The target was a bacterial toxin, with this sequence: MRNKRIEFNTEKNDWLKKERGISFEEVIRAIESEAGLLDDVQHSLHKHQHVFVINMRGYAYNVPYVEDEEKIFLKTAYPSRKAKKIYKLK

The starting nanobody, numbered sequentially along its chain, was: QVQLQESGGGLVQAGGSLRLSCAASGTNLRTKIVGWYRQAPGKERELVAGIRGSGRTNYADSVKSRFTISRDNAKNTVYLQMNSLKPEDTAVYYCAANHVLRRDPEYWGQGTQVTVSS

Structure prediction before any mutation:
Amino acid sequence: MRNKRIEFNTEKNDWLKKERGISFEEVIRAIESEAGLLDDVQHSLHKHQHVFVINMRGYAYNVPYVEDEEKIFLKTAYPSRKAKKIYKLK
Amino acid sequence: QVQLQESGGGLVQAGGSLRLSCAASGTNLRTKIVGWYRQAPGKERELVAGIRGSGRTNYADSVKSRFTISRDNAKNTVYLQMNSLKPEDTAVYYCAANHVLRRDPEYWGQGTQVTVSS
Repeated sequence: MRNKRIEFNTEKNDWLKKERGISFEEVIRAIESEAGLLDDVQHSLHKHQHVFVINMRGYAYNVPYVEDEEKIFLKTAYPSRKAKKIYKLK
Repeated sequence: QVQLQESGGGLVQAGGSLRLSCAASGTNLRTKIVGWYRQAPGKERELVAGIRGSGRTNYADSVKSRFTISRDNAKNTVYLQMNSLKPEDTAVYYCAANHVLRRDPEYWGQGTQVTVSS
């Protein structure tokens, strides 16, 4: 079974590490796990984008991404109180 | 584990309709890529329709506008509504699913026969 390439901007990853204490590497591990991936939805504002909803460390994060046939490009990751309520995280 | 069970196949006259169901256990289809595939005797298995967690769908050209894939998350079930059936649609139809990061199916159902008489 082959996986799609997962790409992201390394400068954005550095920013996430510094400003939010998270990384795309951690995000990817959550997406890969059965318990970590909560949903895969269409972006509410940018209809050509999609959002992974993930559980990291007991909190919900939205992960906007774009995809083509060969790769998934992760744009950012941010915590969401709304998603925490919707997916019933405690 | 993960089990996919197809149902709804059968014999139907050309021009008729069938609705296939794929019920899952051991996994949540909400977060999976789910596809219907078909294989006629002597032919390779081909993707017919796919649906992602986001609801985005794709179809083979040969079935566009005639087939509709849909999902009911509460029942953990994916459907294939097949309208305007043709003898060329005769095949075993398989449900398949995979994680969003994979390119290819990980789990397959056992298949359900669809036979369209002329």

Every structure and binding effect described here was predicted by computer, and none was measured.

## Step 1: R103->Y

The mutation R103->Y in the binder's CDR3 left the modelled interface about as good as before. R103 lay along the target's N-terminal loop, making a backbone-to-backbone hydrogen bond with R2 and resting against R2, N3 and K4. Its positive charge also sat close to the target's R2 and R5.

Tyrosine kept the backbone bond and the packing, removed the like-charge pairing and added a hydrogen bond to the backbone of the target's E70. That sounded helpful, but the contacts did not explain why no benefit followed. The starting design remained the best design so far.

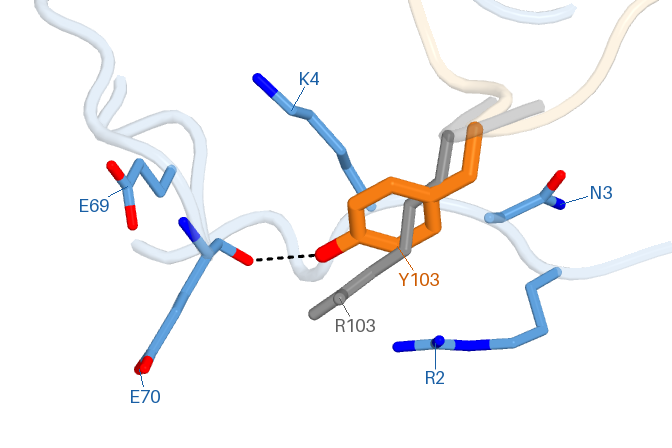
R103->Y beside the target's R2, N3, K4, E69 and E70, with the old side chain in gray, the new one in orange and target residues in blue. These views use one predicted model apiece and draw its polar contacts as dashes; only those that persist from model to model count as bonds in the text.

## Step 2: T27->S

T27->S, in CDR1, brought neither a predicted gain nor a loss. The threonine had hydrogen-bonded to E34 in a target loop, whereas serine only grazed that residue. Both side chains have a hydroxyl, but having one evidently did not guarantee the bond. That bond seemed to contribute little, and T27 stayed.

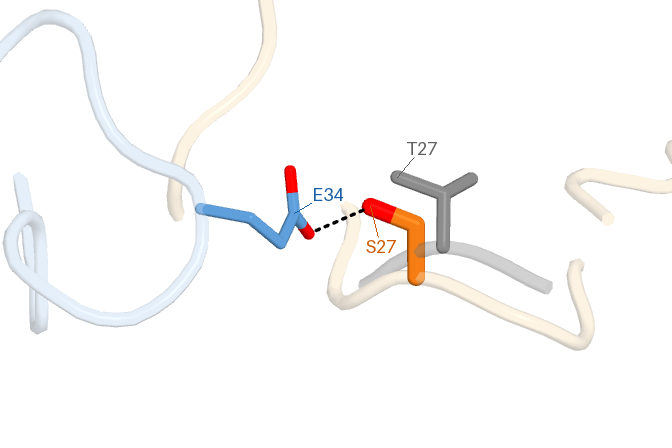
T27->S next to the target's E34.

## Step 3: R56->G

With R56->G in CDR2, the modelled interface held roughly level. The arginine had packed against and hydrogen-bonded to the target's H50 and formed a salt bridge with E67, both on strands. Glycine made no lasting contact, while elsewhere the binder's R103 picked up a hydrogen bond to the target's E70 backbone.

Exposed polar contacts can be worth less than they appear, because water competes for them and a long side chain must be immobilized to make them. That may have applied here. The mutation was not kept.

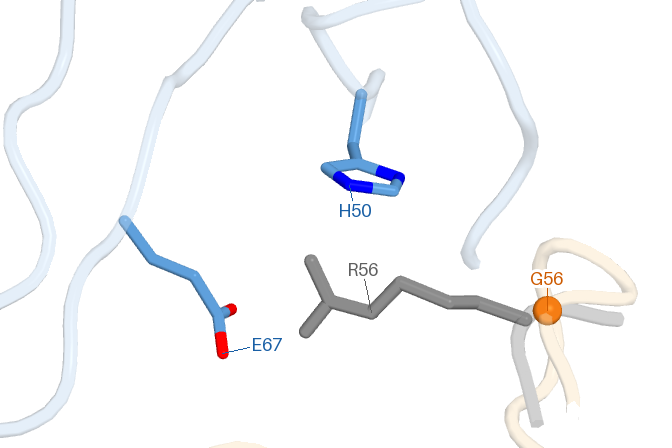
R56->G with the target's H50 and E67.

## Step 4: G53->A

A predicted loss followed G53->A in CDR2. Glycine had only brushed the target's strand residue D40, and alanine's methyl group now pressed against it. Over in CDR3, the binder's R102 moved from the target's M1 to the like-charged R2, while R103 moved away from that charge.

A methyl offers an aspartate little, and glycine may also have allowed a loop shape that alanine could not comfortably adopt. G53 was retained.

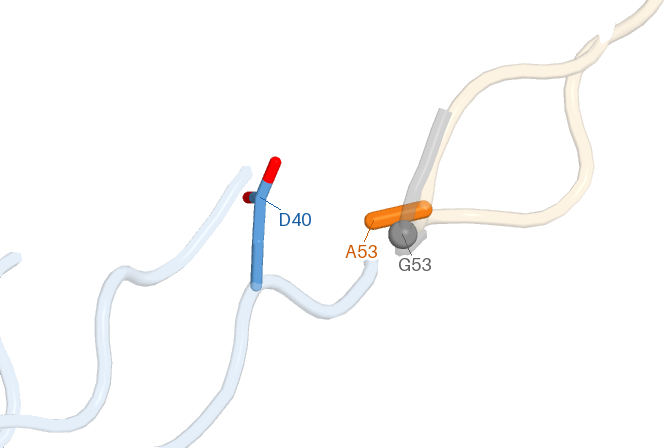
G53->A against the target's D40.

## Step 5: R52->Q and L101->I

Combining R52->Q in CDR2 with L101->I in CDR3 produced no appreciable predicted change. R52 had formed salt bridges with the target's D40 and E67, though it also lay near the positive K4. Glutamine gave up both the attraction and the repulsion, and hydrogen-bonded to E67.

L101 had nestled against the target's I6 and the helix residues I31 and E32. Isoleucine packed against N3 and E32 instead, preserving the backbone bond to K4. Either both mutations were tolerated or their effects cancelled, and neither was carried forward.

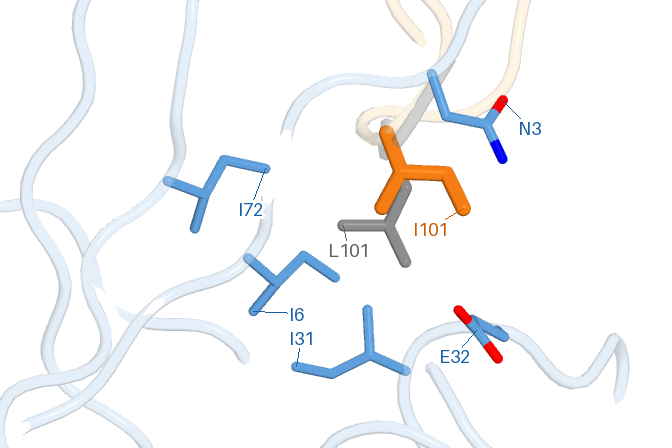
L101->I among the target's N3, I6, I31, E32 and I72.

## Step 6: T31->H

The modelled interface deteriorated with T31->H in CDR1. Threonine had sat against the target's L37, L38 and D39, where a loop runs into a strand. Histidine still touched the leucines and added a hydrogen bond to the L38 backbone, but it lost D39.

The binder's T27 and K32 also both let go of the target's E34. The larger ring probably displaced CDR1, costing more than its new bond returned, so threonine stayed.

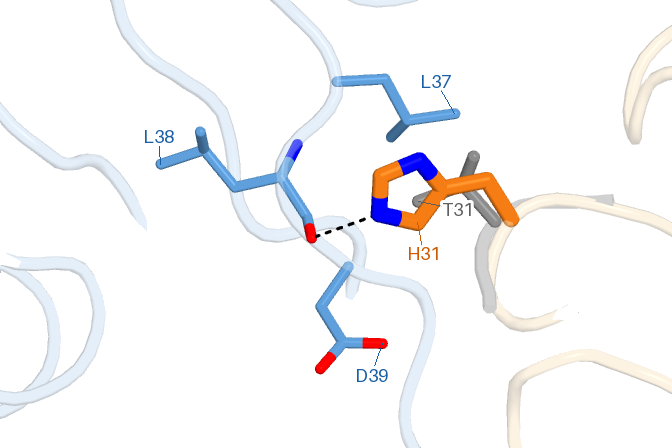
T31->H beside the target's L37, L38 and D39.

## Step 7: R103->V

R103->V made no real difference to the modelled interface. Valine kept the backbone bond with the target's R2 and the packing along R2, N3 and K4, without arginine's like-charge pairing. As with tyrosine, removing the charge was not enough for a predicted gain. The starting design was still the best design so far.

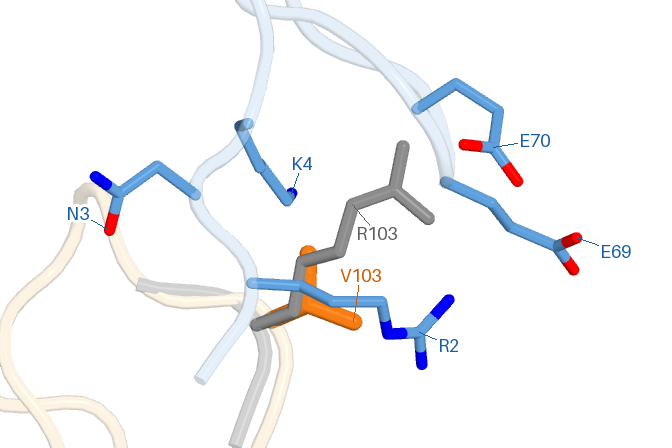
R103->V with the target's R2, N3, K4, E69 and E70.

## Step 8: K32->R and P105->G

Together, K32->R in CDR1 and P105->G in CDR3 gave a predicted loss. Arginine maintained lysine's salt bridge with the target's E34. Proline had lightly touched the target's M1, and glycine had no stable contact. As in step 4, the binder's R102 left M1 and approached the positive R2, while R103 drew away from that charge.

Replacing rigid proline with flexible glycine could have loosened CDR3, but the two mutations were not tested separately. Both were dropped.

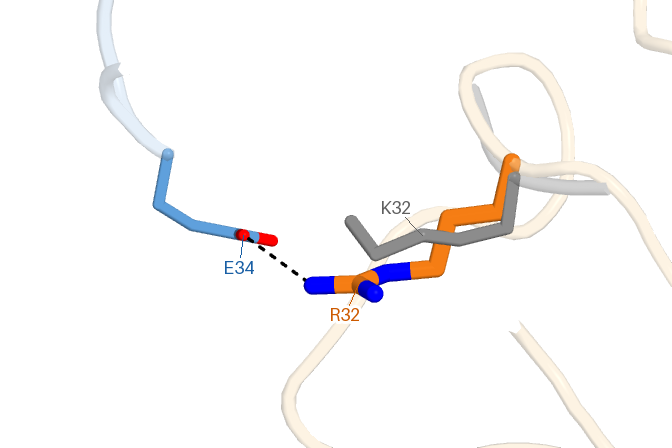
K32->R next to the target's E34.

## Step 9: T27->K

After T27->K in CDR1, the modelled interface was essentially no better or worse. Lysine might have paired with the target's acidic E34, but it made only glancing contact, and threonine's hydrogen bond disappeared. Taken with the serine result, this suggested a fairly permissive position. T27 was left in place.

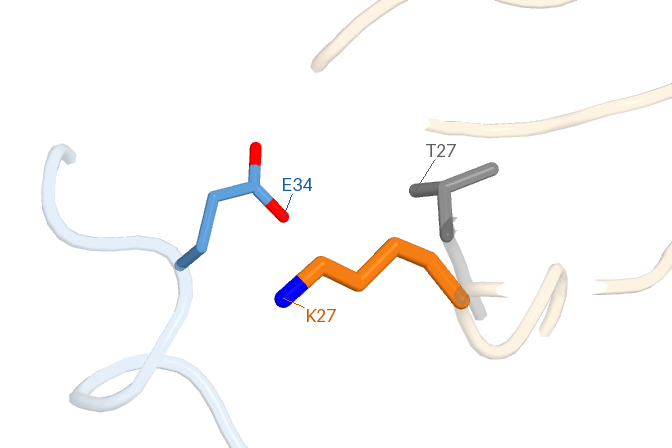
T27->K near the target's E34.

## Step 10: L101->Y

The modelled interface improved with L101->Y in CDR3. Tyrosine preserved the backbone bond to the target's K4 and the packing against E32. It gave up leucine's contacts with I6 and I31 but hydrogen-bonded to the E32 backbone.

Nearby binder residues adjusted too. H99 exchanged its contacts with the target's I31 for a hydrogen bond to E34, and R103 gained one to the N3 backbone. A ring with a polar tip plausibly suited this spot because it could both lie against the helix and bond to it, which neither leucine nor isoleucine could do with its side chain. This became the best design so far.

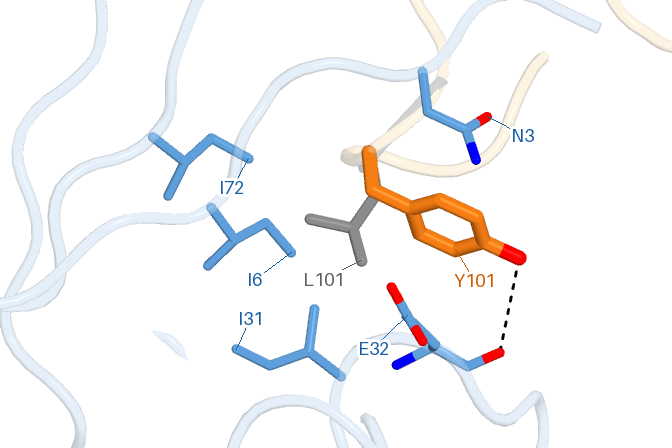
L101->Y among the target's N3, I6, I31, E32 and I72.

## Step 11: R52->K and R103->L

On that background, R52->K in CDR2 and R103->L in CDR3 yielded a predicted gain. Lysine kept the salt bridge with the target's E67 and remained near K4, but lost arginine's links to D40 and Y65. The binder's S54 shifted its packing from the target's Q42 to D40.

Leucine retained the backbone bond with the target's R2 and lay along R2, N3 and K4. It shed arginine's repulsion from R2 and R5, along with the N3 hydrogen bond and the E70 contact. Nonpolar packing against this basic loop may have helped, although valine and tyrosine had brought no benefit earlier and neither mutation could be credited alone. Both joined Y101 in the best design so far.

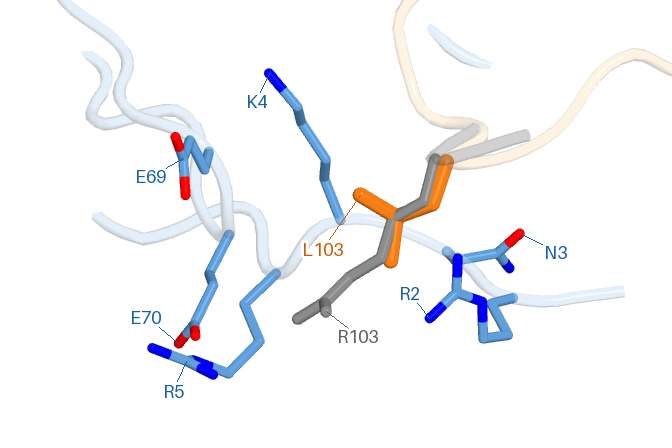
R103->L beside the target's R2, N3, K4, R5, E69 and E70.

## Step 12: Y101->L and L103->R

Reverting two CDR3 positions, with Y101->L and L103->R, made the modelled interface deteriorate. L101 returned to the target's I6 and I31 and lost the contacts with E32. R103 reached a salt bridge with the target's E70 and a hydrogen bond to the E69 backbone, but stopped packing against N3 and K4.

The binder's H99 swung back from the target's E34 to I31, V100 lost the target's L37, and R102 lost its bond to N3. The result supported Y101 and L103 as a pair, since K52 without them fell short. Both reversions were discarded.

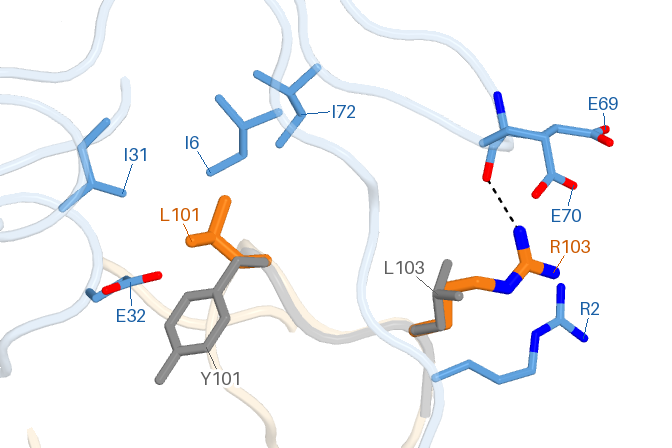
L103->R and Y101->L with the target's R2, I6, I31, E32, E69, E70 and I72.

## Step 13: L103->N

On its own, L103->N caused a predicted loss. Asparagine held the backbone bond and the packing with the target's R2, but no longer covered N3 and K4.

It is close to leucine in size and also uncharged, so the comparison pointed to the value of a nonpolar surface here. Its amide probably preferred water to lying against the loop. L103 stayed.

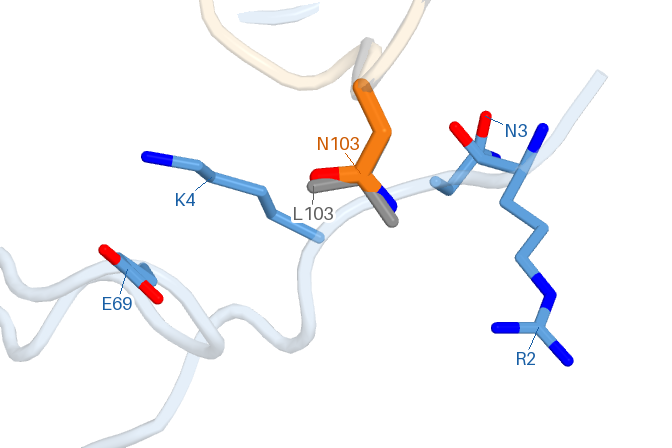
L103->N beside the target's R2, N3, K4 and E69.

## Step 14: L103->F and E106->F

The CDR3 pair L103->F and E106->F led to a large predicted loss. Beforehand, L103 had lain along the target's R2, N3 and K4, and E106 had no persistent target contact in that design. Afterwards, the binder could not be placed reliably on the target, so there were no new contacts to interpret.

Tyrosine had been tolerated at 103 in the starting design, which argued against simply blaming a ring there. The mutation at 106, or the combination, may have disturbed the loop. Neither was kept.

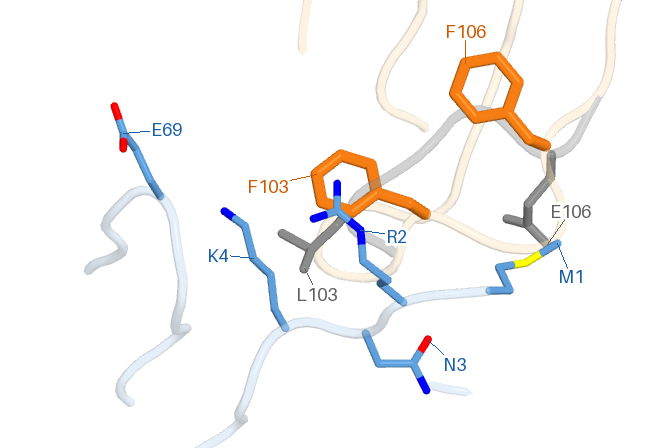
L103->F and E106->F laid onto the earlier design's pose, with the target's M1, R2, N3, K4 and E69.

## Step 15: S54->D and D104->F

With S54->D in CDR2 and D104->F in CDR3, the modelled interface deteriorated. Aspartate at 54 preserved serine's backbone bond with the target's D40 and its packing on D40 and V41, and it hydrogen-bonded to H50 instead of packing against it. However, it put a negative charge beside D40.

At 104, phenylalanine replaced a salt bridge to the target's R2 with packing alone. Each mutation worsened the local charge match, so either could have been responsible. S54 and D104 remained.

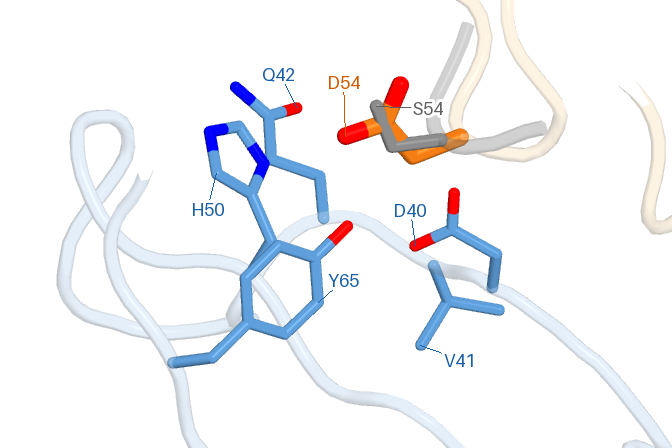
S54->D with the target's D40, V41, Q42, H50 and Y65.

## Step 16: G55->T and R102->S

A predicted gain came from G55->T in CDR2 together with R102->S in CDR3. Glycine had made no consistent contact, whereas threonine rested against the target's Q42. The binder's S54 traded packing on D40 for a hydrogen bond to the Q42 backbone, and R56 gained a salt bridge with D40 and a hydrogen bond to Y65.

R102 had packed against the target's M1 and N3 and hydrogen-bonded to N3. Serine only skimmed M1, R2 and N3, and the binder's H99 lost its bond to E34. Better seating of CDR2, less positive charge near the basic N-terminus, or both could have outweighed those losses. Both mutations entered the best design so far.

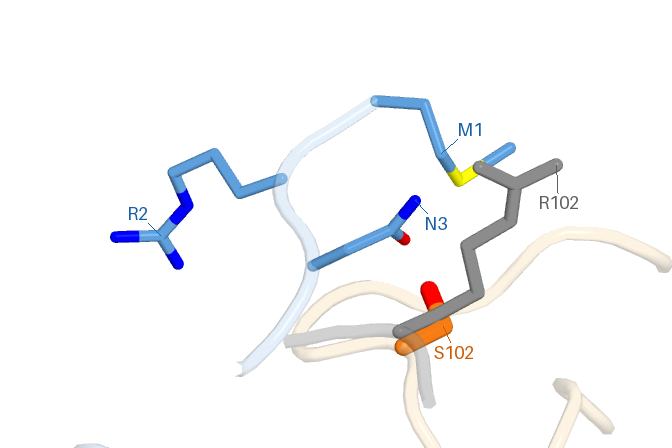
R102->S near the target's M1, R2 and N3.

## The resulting design

The best design overall came from step 16 and carried R52->K, G55->T, L101->Y, R102->S and R103->L. It showed a large predicted gain over the start, with a confidently modelled interface.

Its sequence was: QVQLQESGGGLVQAGGSLRLSCAASGTNLRTKIVGWYRQAPGKERELVAGIKGSTRTNYADSVKSRFTISRDNAKNTVYLQMNSLKPEDTAVYYCAANHVYSLDPEYWGQGTQVTVSS

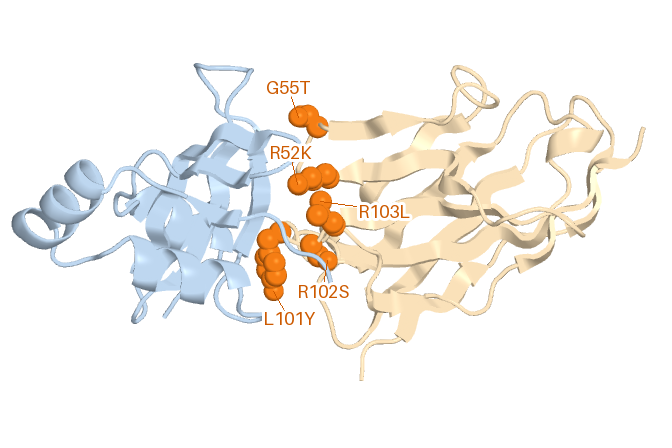
The whole final complex, with the target in pale blue, the binder in pale orange and side chains that differ from the start as orange spheres.

## What this target wanted

The predictions favored a CDR3 that ran along the target's N-terminal loop, with backbone bonds from binder positions 101 and 103 to K4 and R2. Tyrosine at 101, packing against the helix and bonding to the E32 backbone, was the clearest single improvement. It was accompanied by nonpolar V100 against the target's L37 and F52, leucine at 103, and acidic D104 facing R2. Serine at 102 was favored only as part of a pair.

In CDR2, the preferred models had glycine at 53, a neutral serine at 54 bonding to the target's D40 backbone, and threonine at 55 against Q42. Basic K52 and R56 met the target's E67, although R56 was dispensable in the starting design. CDR1 used compact T31 against the target's L37 and L38, with R30 and K32 pairing with D39 and E34, while position 27 tolerated change.

The predictions argued against extra bulk at 31 or 53 and against asparagine at 103. With less certainty, because the mutations came in pairs, they also disfavored an acid at 54, losing the acid at 104, arginine at 32 with glycine at 105, and especially phenylalanines at both 103 and 106.